# Mutational analysis of a minibinder against a Clostridium perfringens HTH protein

The target is an HTH cro/C1-type domain-containing protein from Clostridium perfringens, represented by this sequence: MYISMDDKICKRIKDLLHINNIPFNTLSNFLNMEEEKLDNILNGNEKICISDFEKICILFKCPMDKMLDFKNEFKVEPSIVSLLNDKTVSADELMKLIFYINNISINIEMMEHILINK

The starting design is a 67-residue minibinder: SLEEIRELREEMKRSLTEALDFLIRVAEDDDVDEEEVKAEIREKTSVLKELNEVFAYLKYQLKEGSQ

Here is the predicted structure of the unmutated complex.
């Protein structure tokens, strides 16, 4: 399943990369994707696989429906991924840890809703 | 069961706190042994990944057991 990357989605993701100081090659390594392919996706020249799009959403702790929502104000807060810089030891491995930290946070919130509703 | 969800939530909160404290320490500390840091990153990543898998299983069970 693939998602077409229009200009608004591409700009939103590029803005998130800029705000969080994520190097392009770090994102490409995280997605296990060649930089040329990622460049084509982020410029709207290639569709993105839904699983890769979901990974980007989790990395920024932003639900997919909010990432695709252009009718409401999109509030962007720096995620913990912004703690990485070019001096960070093992940045690629820390990126994976940050992804799972964000995924855990999302799942905790989901469990809160489950427990409240019953 | 809802009891298992409650127990998992508390475990996730604890593991999350430990991972965040570690991440902050790595970002601030300049006397880091690179090999020791990599080993700890892999350990914490594995723990969080496993907890996420347990949650996926419990969600599946709740759907089947809600009848």
């Amino acid at each position: 399943m693939y998602i077409s990357m229009d200009d608004k989605i591409c700009k939103r993701i590029k803005d998130l990369l800029h705000i969080n100081n994520i190097p392009f090659n770090t994102l490409s390594n995280f997605l296990n994707m060649e930089e040329e392919k990622l460049d084509n996706i982020l410029n709207g020249n290639e569709k993105i696989c839904i699983s890769d799009f979901e990974k980007i959403c989790i990395l920024f702790k932003c639900p997919m429906d909010k990432m695709l929502d252009f009718k409401n104000e999109f509030k962007v807060e720096p995620s913990i991924v912004s703690l990485l810089n070019d001096k960070t030891v093992s940045a690629d491995e820390l990126m994976k840890l940050i992804f799972y930290i964000n995924n855990i946070s999302i799942n905790i919130e989901m469990m809160e809703h489950i427990l409240i509703n019953k | 069961s809802l009891e298992e969800i409650r127990e998992l939530r508390e475990e996730m909160k604890r593991s999350l706190t430990e991972a965040l404290d570690f991440l902050i320490r790595v970002a601030e500390d300049d006397d880091v042994d690179e090999e020791e840091v990599k080993a700890e990153i892999r350990e914490k990543t594995s723990v969080l990944k496993e907890l996420n898998e347990v949650f996926a299983y419990l969600k599946y069970q709740l759907k089947e057991g809600s009848q």

The site is a largely helical, hydrophobic stretch of the target. Its central residues, Leu94, Leu97, Tyr100, Ile101, Ile104, Ile108 and Met111, are flanked by the acidic Glu93 and Glu112. The binder lays two helices along this surface. On helix 1, Arg9 and Lys13 form salt bridges with target Glu112; on helix 2, Arg42 pairs with target Glu93 and Asn52 hydrogen-bonds to target Asn107.

All structures and outcomes here are computed, and none was measured. Each round applies its mutations to the best design so far, initially the starting binder.

## Round 1

Arg6Leu, Leu20Val and Leu62Asp are introduced, and predicted affinity worsens sharply. Leu20 originally rests on target Ile80 and Ile101, while Arg6 and Leu62 only graze target Leu115 and Ile114, respectively. The variant cannot be placed reliably. Shortening a hydrophobic side chain or bringing a carboxylate near a nonpolar surface could each be responsible.

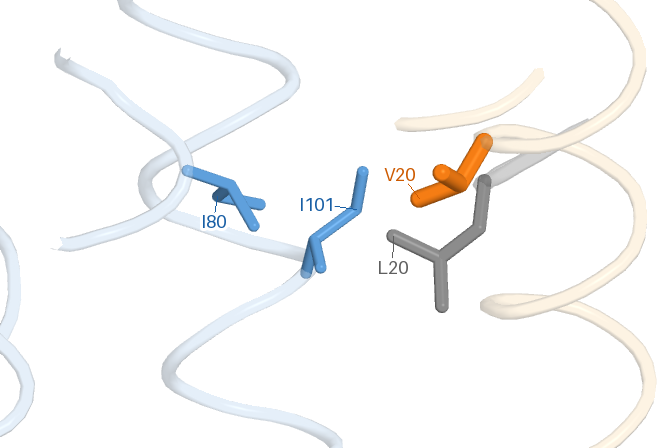
Leu20Val near target Ile80 and Ile101, overlaid on the earlier pose, with the old side chain gray, the new one orange and target residues blue. These views use one predicted model apiece and draw its polar contacts as dashes; the text goes by what most predictions agree on, which may be fewer bonds.

## Round 2

Under Leu20Phe and Phe55Ile, the interface is predicted to become much weaker. No dependable binding arrangement emerges. Phe55 originally covers target Asn107, Met110, Met111 and Ile114, a patch that the smaller, branched isoleucine may fail to span. The ring at binder position 20 might also crowd target Ile80 and Ile101.

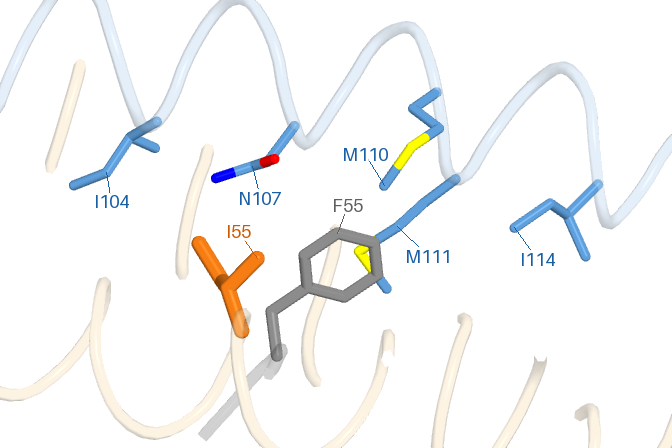
Phe55Ile with target Ile104, Asn107, Met110, Met111 and Ile114.

## Round 3

Against the best design so far, Leu2Ala, Leu8Met and Lys38Leu are predicted to give a poorer binder. Position 2 loses its contact with target Lys118, position 8 stays on target Met111, and position 38 moves from target Ser90 to Glu93. That glutamate loses its salt bridge to binder Arg42, suggesting that leucine is an unsuitable neighbor for the charged pair, although the mutations are not separated.

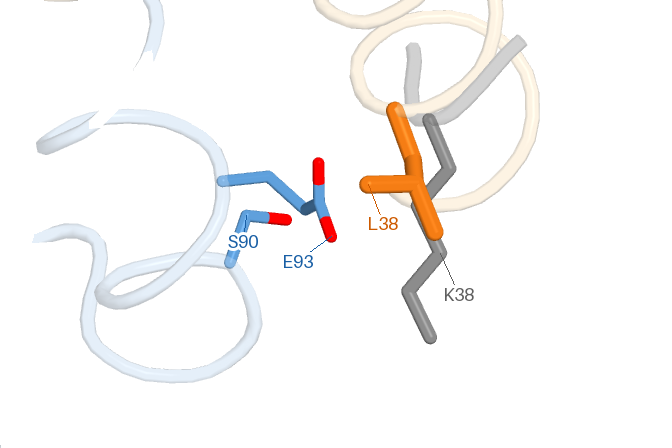
Lys38Leu with target Ser90 and Glu93.

## Round 4

With Ile41Lys, the modelled binder appears to bind less tightly. Isoleucine sits against target Glu93, Leu94 and Leu97. Lysine adds a hydrogen bond to the Glu93 backbone but leaves Leu97, and binder Leu23 loses contact with target Ile80, Leu83 and Ile98. A long, charged side chain here probably disturbs more packing than its hydrogen bond repays.

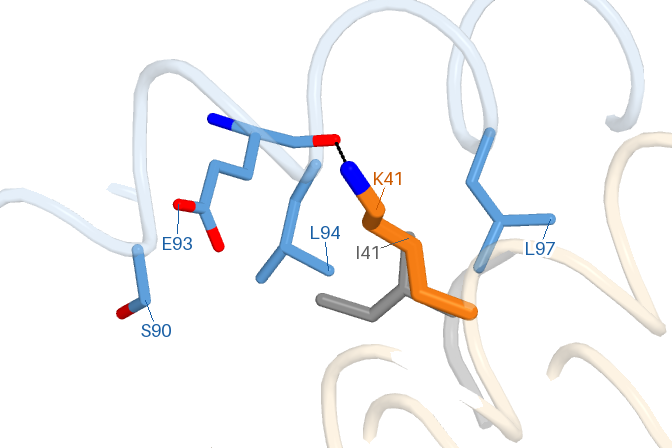
Ile41Lys with target Ser90, Glu93, Leu94 and Leu97.

## Round 5

Leu48Phe and Leu58Ile are introduced, and predicted affinity worsens. Phe48 keeps the leucine's contacts with target Tyr100, Ile101 and Ile104 and adds Leu97. However, binder Leu16 separates from target Ile104, and binder Asn52 from target Asn103. Position 58 makes no lasting target contact with either side chain, and this round cannot assign the loss to one mutation.

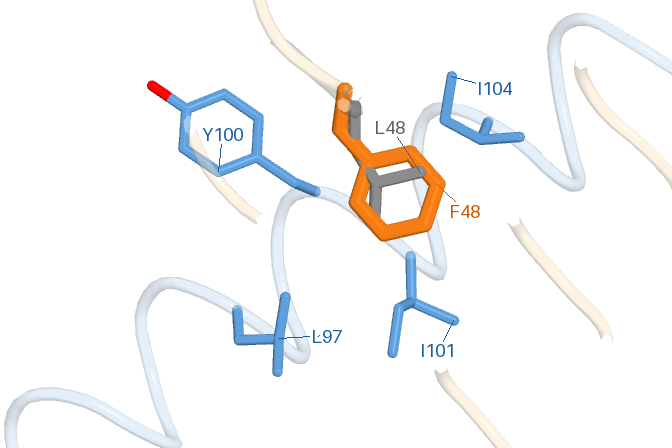
Leu48Phe with target Leu97, Tyr100, Ile101 and Ile104.

## Round 6

Under Arg9Glu and Lys38Glu, the interface is expected to become far weaker. Arg9 originally lies along target Met111 and Leu115 while pairing with Glu112, and Lys38 touches target Ser90. The variant's placement is uncertain, but repulsion is a plausible cause, since both mutations reverse a positive charge near an acidic part of the site.

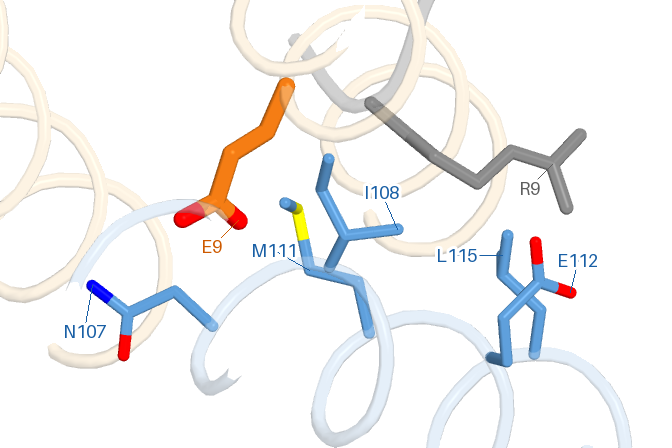
Arg9Glu overlaid on the earlier pose, with target Ile108, Met111, Glu112 and Leu115.

## Round 7

Lys44Leu, Leu48Asp and Leu62Ile are predicted to give a much poorer binder than the best design so far. No trustworthy complex is obtained. Lys44 and Leu62 are peripheral, whereas Leu48 nestles among target Tyr100, Ile101 and Ile104. The cost of burying aspartate there is the likeliest explanation, though it is not tested alone.

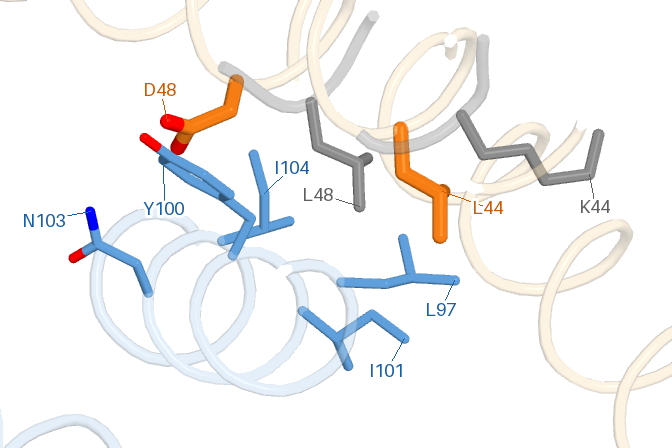
Leu48Asp and Lys44Leu overlaid on the earlier pose, with target Leu97, Tyr100, Ile101 and Ile104.

## Round 8

With Arg6Lys and Thr45Ile, the modelled binder appears to bind more tightly. Thr45 meets only target Tyr100, whereas isoleucine also reaches Lys96 and Leu97, plausibly because its larger, nonpolar side chain suits this surface. Lys6 settles against target Leu115, which arginine only brushes. Both mutations are carried forward.

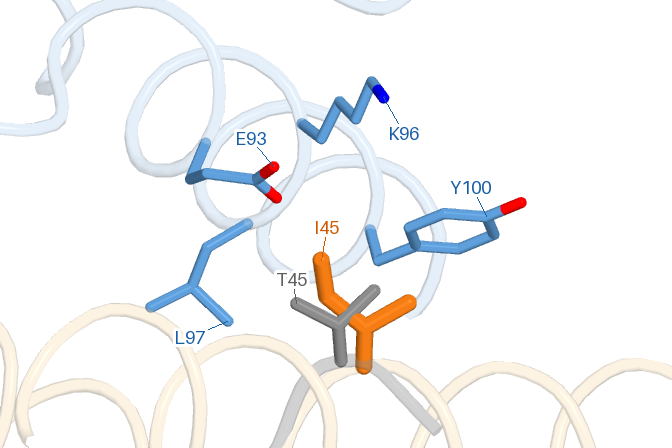
Thr45Ile with target Glu93, Lys96, Leu97 and Tyr100.

## Round 9

Ala27Ile, Asp30Pro and Ile41Ser are introduced, and predicted affinity improves. Ala27 scarcely reaches the target, but isoleucine engages its Leu83 and Leu84. Pro30 comes into light contact with target Val89 and may stiffen the binder's loop. Ser41 largely relinquishes the isoleucine's packing against target Glu93 and Leu94, so it may be merely tolerated. All three are kept, with their individual contributions unresolved.

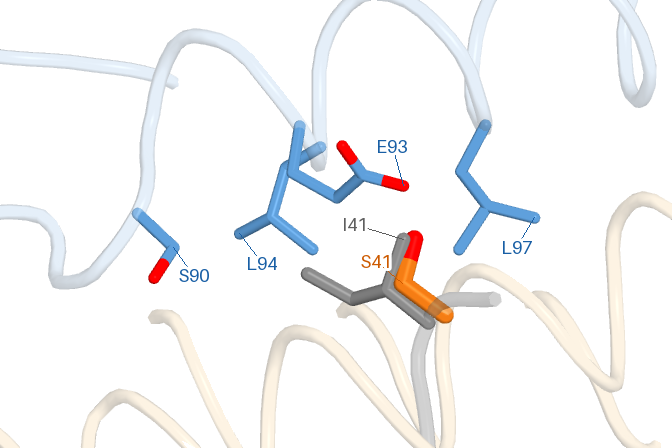
Ile41Ser with target Ser90, Glu93, Leu94 and Leu97.

## Round 10

Under Leu48Phe alone, the interface is predicted to become stronger. The ring again adds target Leu97 to the contacts with Tyr100, Ile101 and Ile104, and probably fills this hydrophobic patch more completely. The loss in round 5 may therefore reflect Leu58Ile or the earlier surroundings, which included binder Ile41 and Thr45. Phe48 joins the best design so far.

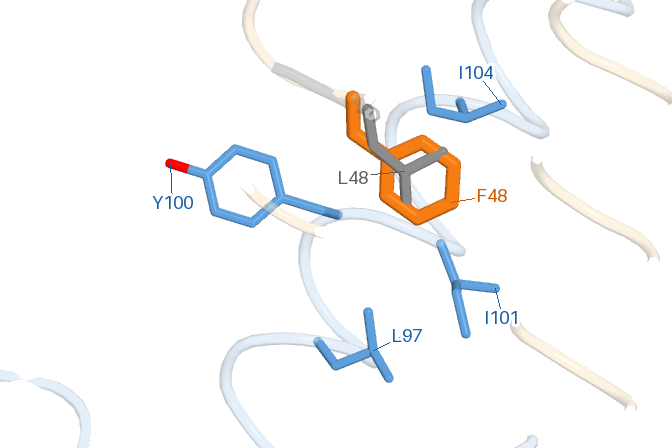
Leu48Phe with target Leu97, Tyr100, Ile101 and Ile104.

## Round 11

Against the best design so far, Ile5Met and Ala19Phe are predicted to give a far poorer binder. Position 5 keeps target Leu115 but loses Met111. Phe19 extends beyond the alanine's partner, target Ile101, to Leu97, Tyr100 and Ile104, yet binder Leu23 and Val26 both lose target Leu94. The ring may act as a wedge, gaining local contact at its neighbors' expense.

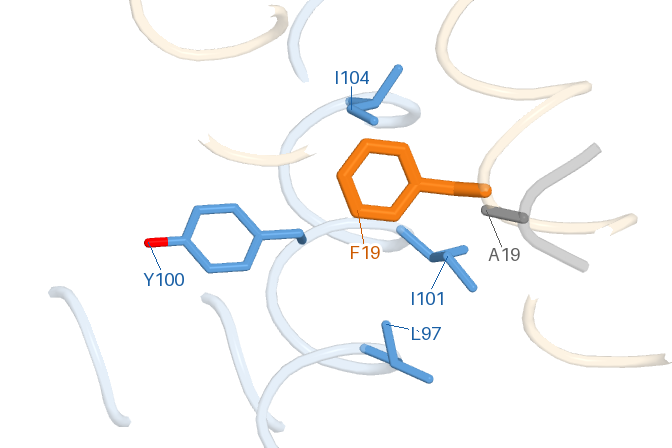
Ala19Phe with target Leu97, Tyr100, Ile101 and Ile104.

## Round 12

With Ser41Ala and Leu51Gly, the modelled binder appears to bind about as tightly. Alanine, like serine, only skims target Glu93, Leu94 and Leu97, and glycine removes a marginal contact with target Ile104. Neither the serine hydroxyl nor the leucine side chain seems essential. The mutations are not retained.

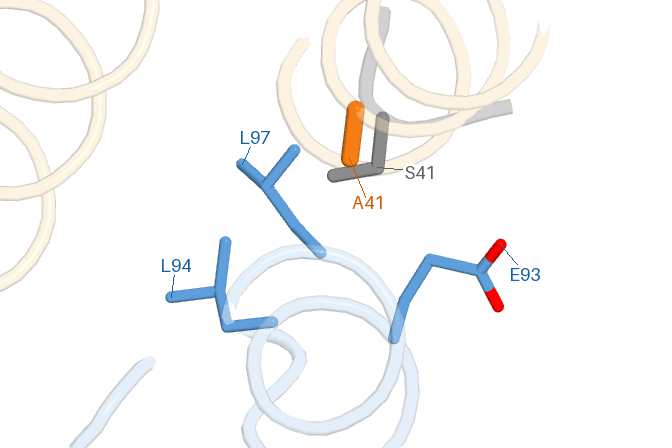
Ser41Ala with target Glu93, Leu94 and Leu97.

## Round 13

Ile5Leu, Phe22Leu and Lys49Gln are introduced, and predicted affinity falls steeply. Leu5 adds target Ile114 to Met111 and Leu115, Leu22 stays on target Leu97, and Gln49 gives up the lysine's contact with target Tyr100. Binder Leu23, Val32 and Val37 also lose target Leu94, Val89 and Ser90, respectively. The loop end of the binder seems to loosen, but no single mutation can be blamed.

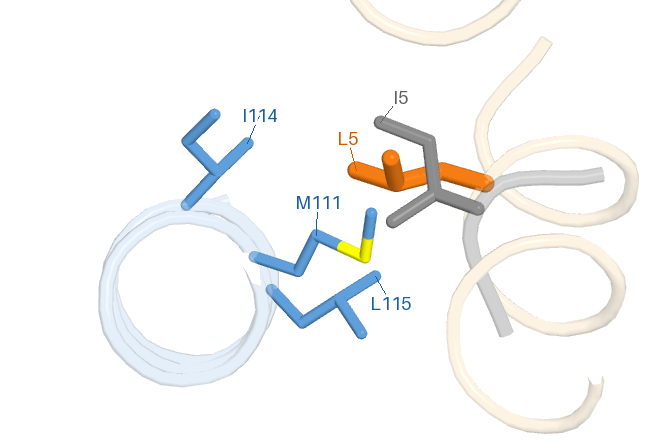
Ile5Leu with target Met111, Ile114 and Leu115.

## Round 14

Under Lys6Arg, the interface is expected to become neither appreciably stronger nor weaker. Both side chains lie against target Leu115 in this background. Because the reversion is neutral, Thr45Ile is the probable source of the gain in round 8. Lys6 stays in place.

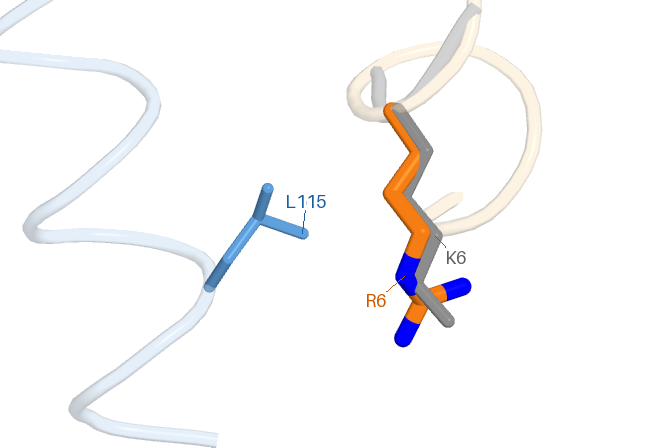
Lys6Arg with target Leu115.

## Round 15

Ala19Phe, Leu20Phe and Arg42Asn are predicted to give a much poorer binder than the best design so far. Phe19 again spreads over the center of the site while binder Leu23 loses target Leu94 and Ile98, as in round 11. This recurrence supports crowding at position 19. However, Phe20 also loosens the contact with target Ile101, and Asn42 forfeits the salt bridge to target Glu93.

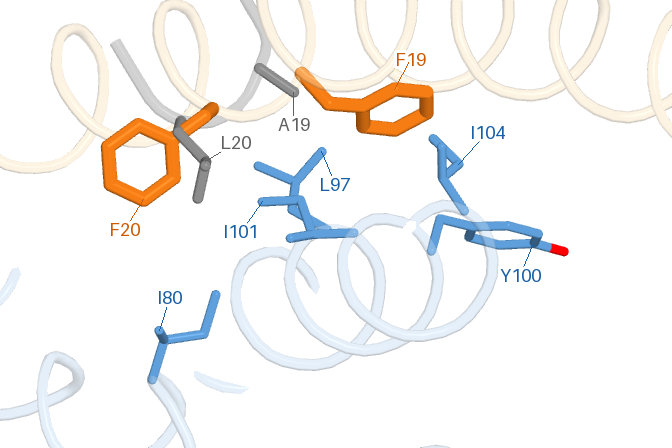
Ala19Phe and Leu20Phe with target Ile80, Leu97, Tyr100, Ile101 and Ile104.

## Round 16

With Met12Leu and Thr17Lys, the modelled binder appears to bind less tightly. Leucine preserves the methionine's contacts with target Ile104, Ile108 and Met111 but misses Asn107. Position 17 has no persistent target contact before or after, so the shorter reach of Leu12 is the more likely, though unproven, cause.

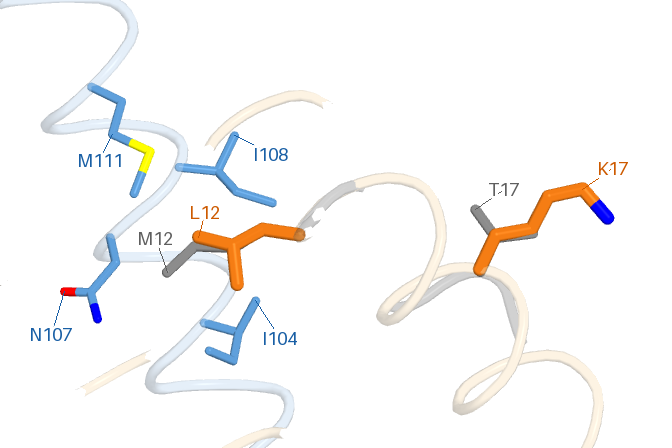
Met12Leu and Thr17Lys with target Ile104, Asn107, Ile108 and Met111.

## Round 17

Arg42Gln and Leu51Ala are introduced, and predicted affinity is roughly maintained. Glutamine reduces the salt bridge with target Glu93 to a glancing contact, while position 51 stays at the fringe of target Ile104. This salt bridge therefore seems dispensable, and its loss alone is unlikely to explain rounds 3 and 15. Neither mutation is kept.

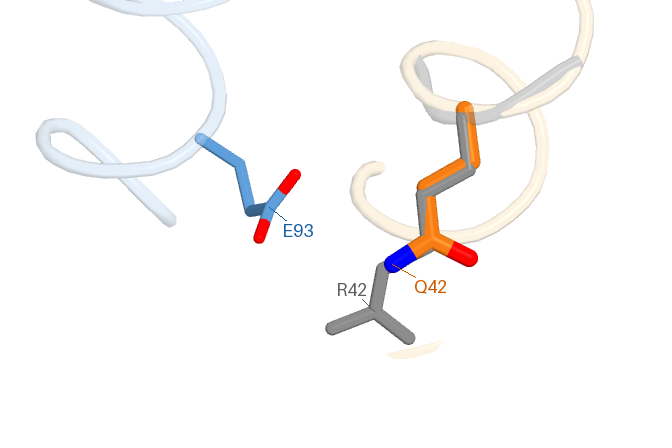
Arg42Gln with target Glu93.

## Round 18

Under Lys44Phe, the interface is predicted to become much weaker. The ring, like lysine, hardly reaches target Leu97. Elsewhere, binder Leu23 loses target Leu94 and binder Val32 loses target Val89. The contacts at position 44 itself do not explain so large an effect, and the mutation is discarded.

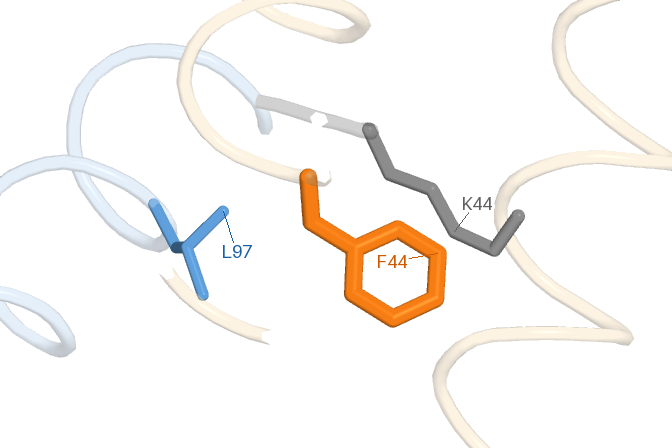
Lys44Phe with target Leu97, the earlier binder overlaid on the new pose.

## What the target wants from a binder

The best design overall comes from round 10. It carries Arg6Lys, Ala27Ile, Asp30Pro, Ile41Ser, Thr45Ile and Leu48Phe, and is predicted to bind far better than the starting design, through a confidently modelled interface.

Its sequence is: SLEEIKELREEMKRSLTEALDFLIRVIEDPDVDEEEVKAESREKISVFKELNEVFAYLKYQLKEGSQ

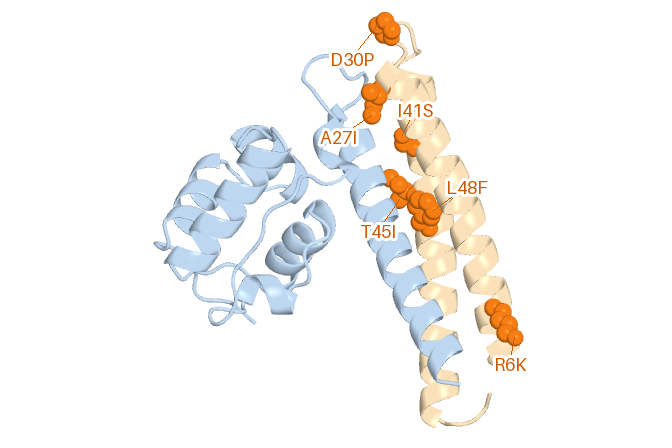
The final complex, with the target pale blue, the binder pale orange and side chains that differ from the start as orange spheres.

The predictions favor continuous hydrophobic coverage by side chains matched to the available space. On binder helix 2, Ile45 and Phe48 cover target Leu97 and Tyr100, the aromatic Phe55 spans target Met110, Met111 and Ile114, and the polar Asn52 bonds to target Asn107. On helix 1, a long, flexible Met12 reaches across target Ile104 to Met111, and a small Ala19 and medium-sized Leu20 face target Ile101. The aliphatic Leu23 and Ile27 engage the target around Ile80, Leu83 and Leu94, and Leu23 repeatedly loses contacts in poorer variants.

The predictions also favor keeping the basic Arg9 and Lys13 opposite target Glu112, whereas binder positions 6, 42 and 51 allow some variation and position 41 accepts serine or alanine. They disfavor lysine at binder position 41 and phenylalanine at 44, each tested alone. On the less direct evidence of combined mutations, they also argue against aromatic bulk at 19 and 20, a buried acid at 48, and negative charges beside the target's glutamates.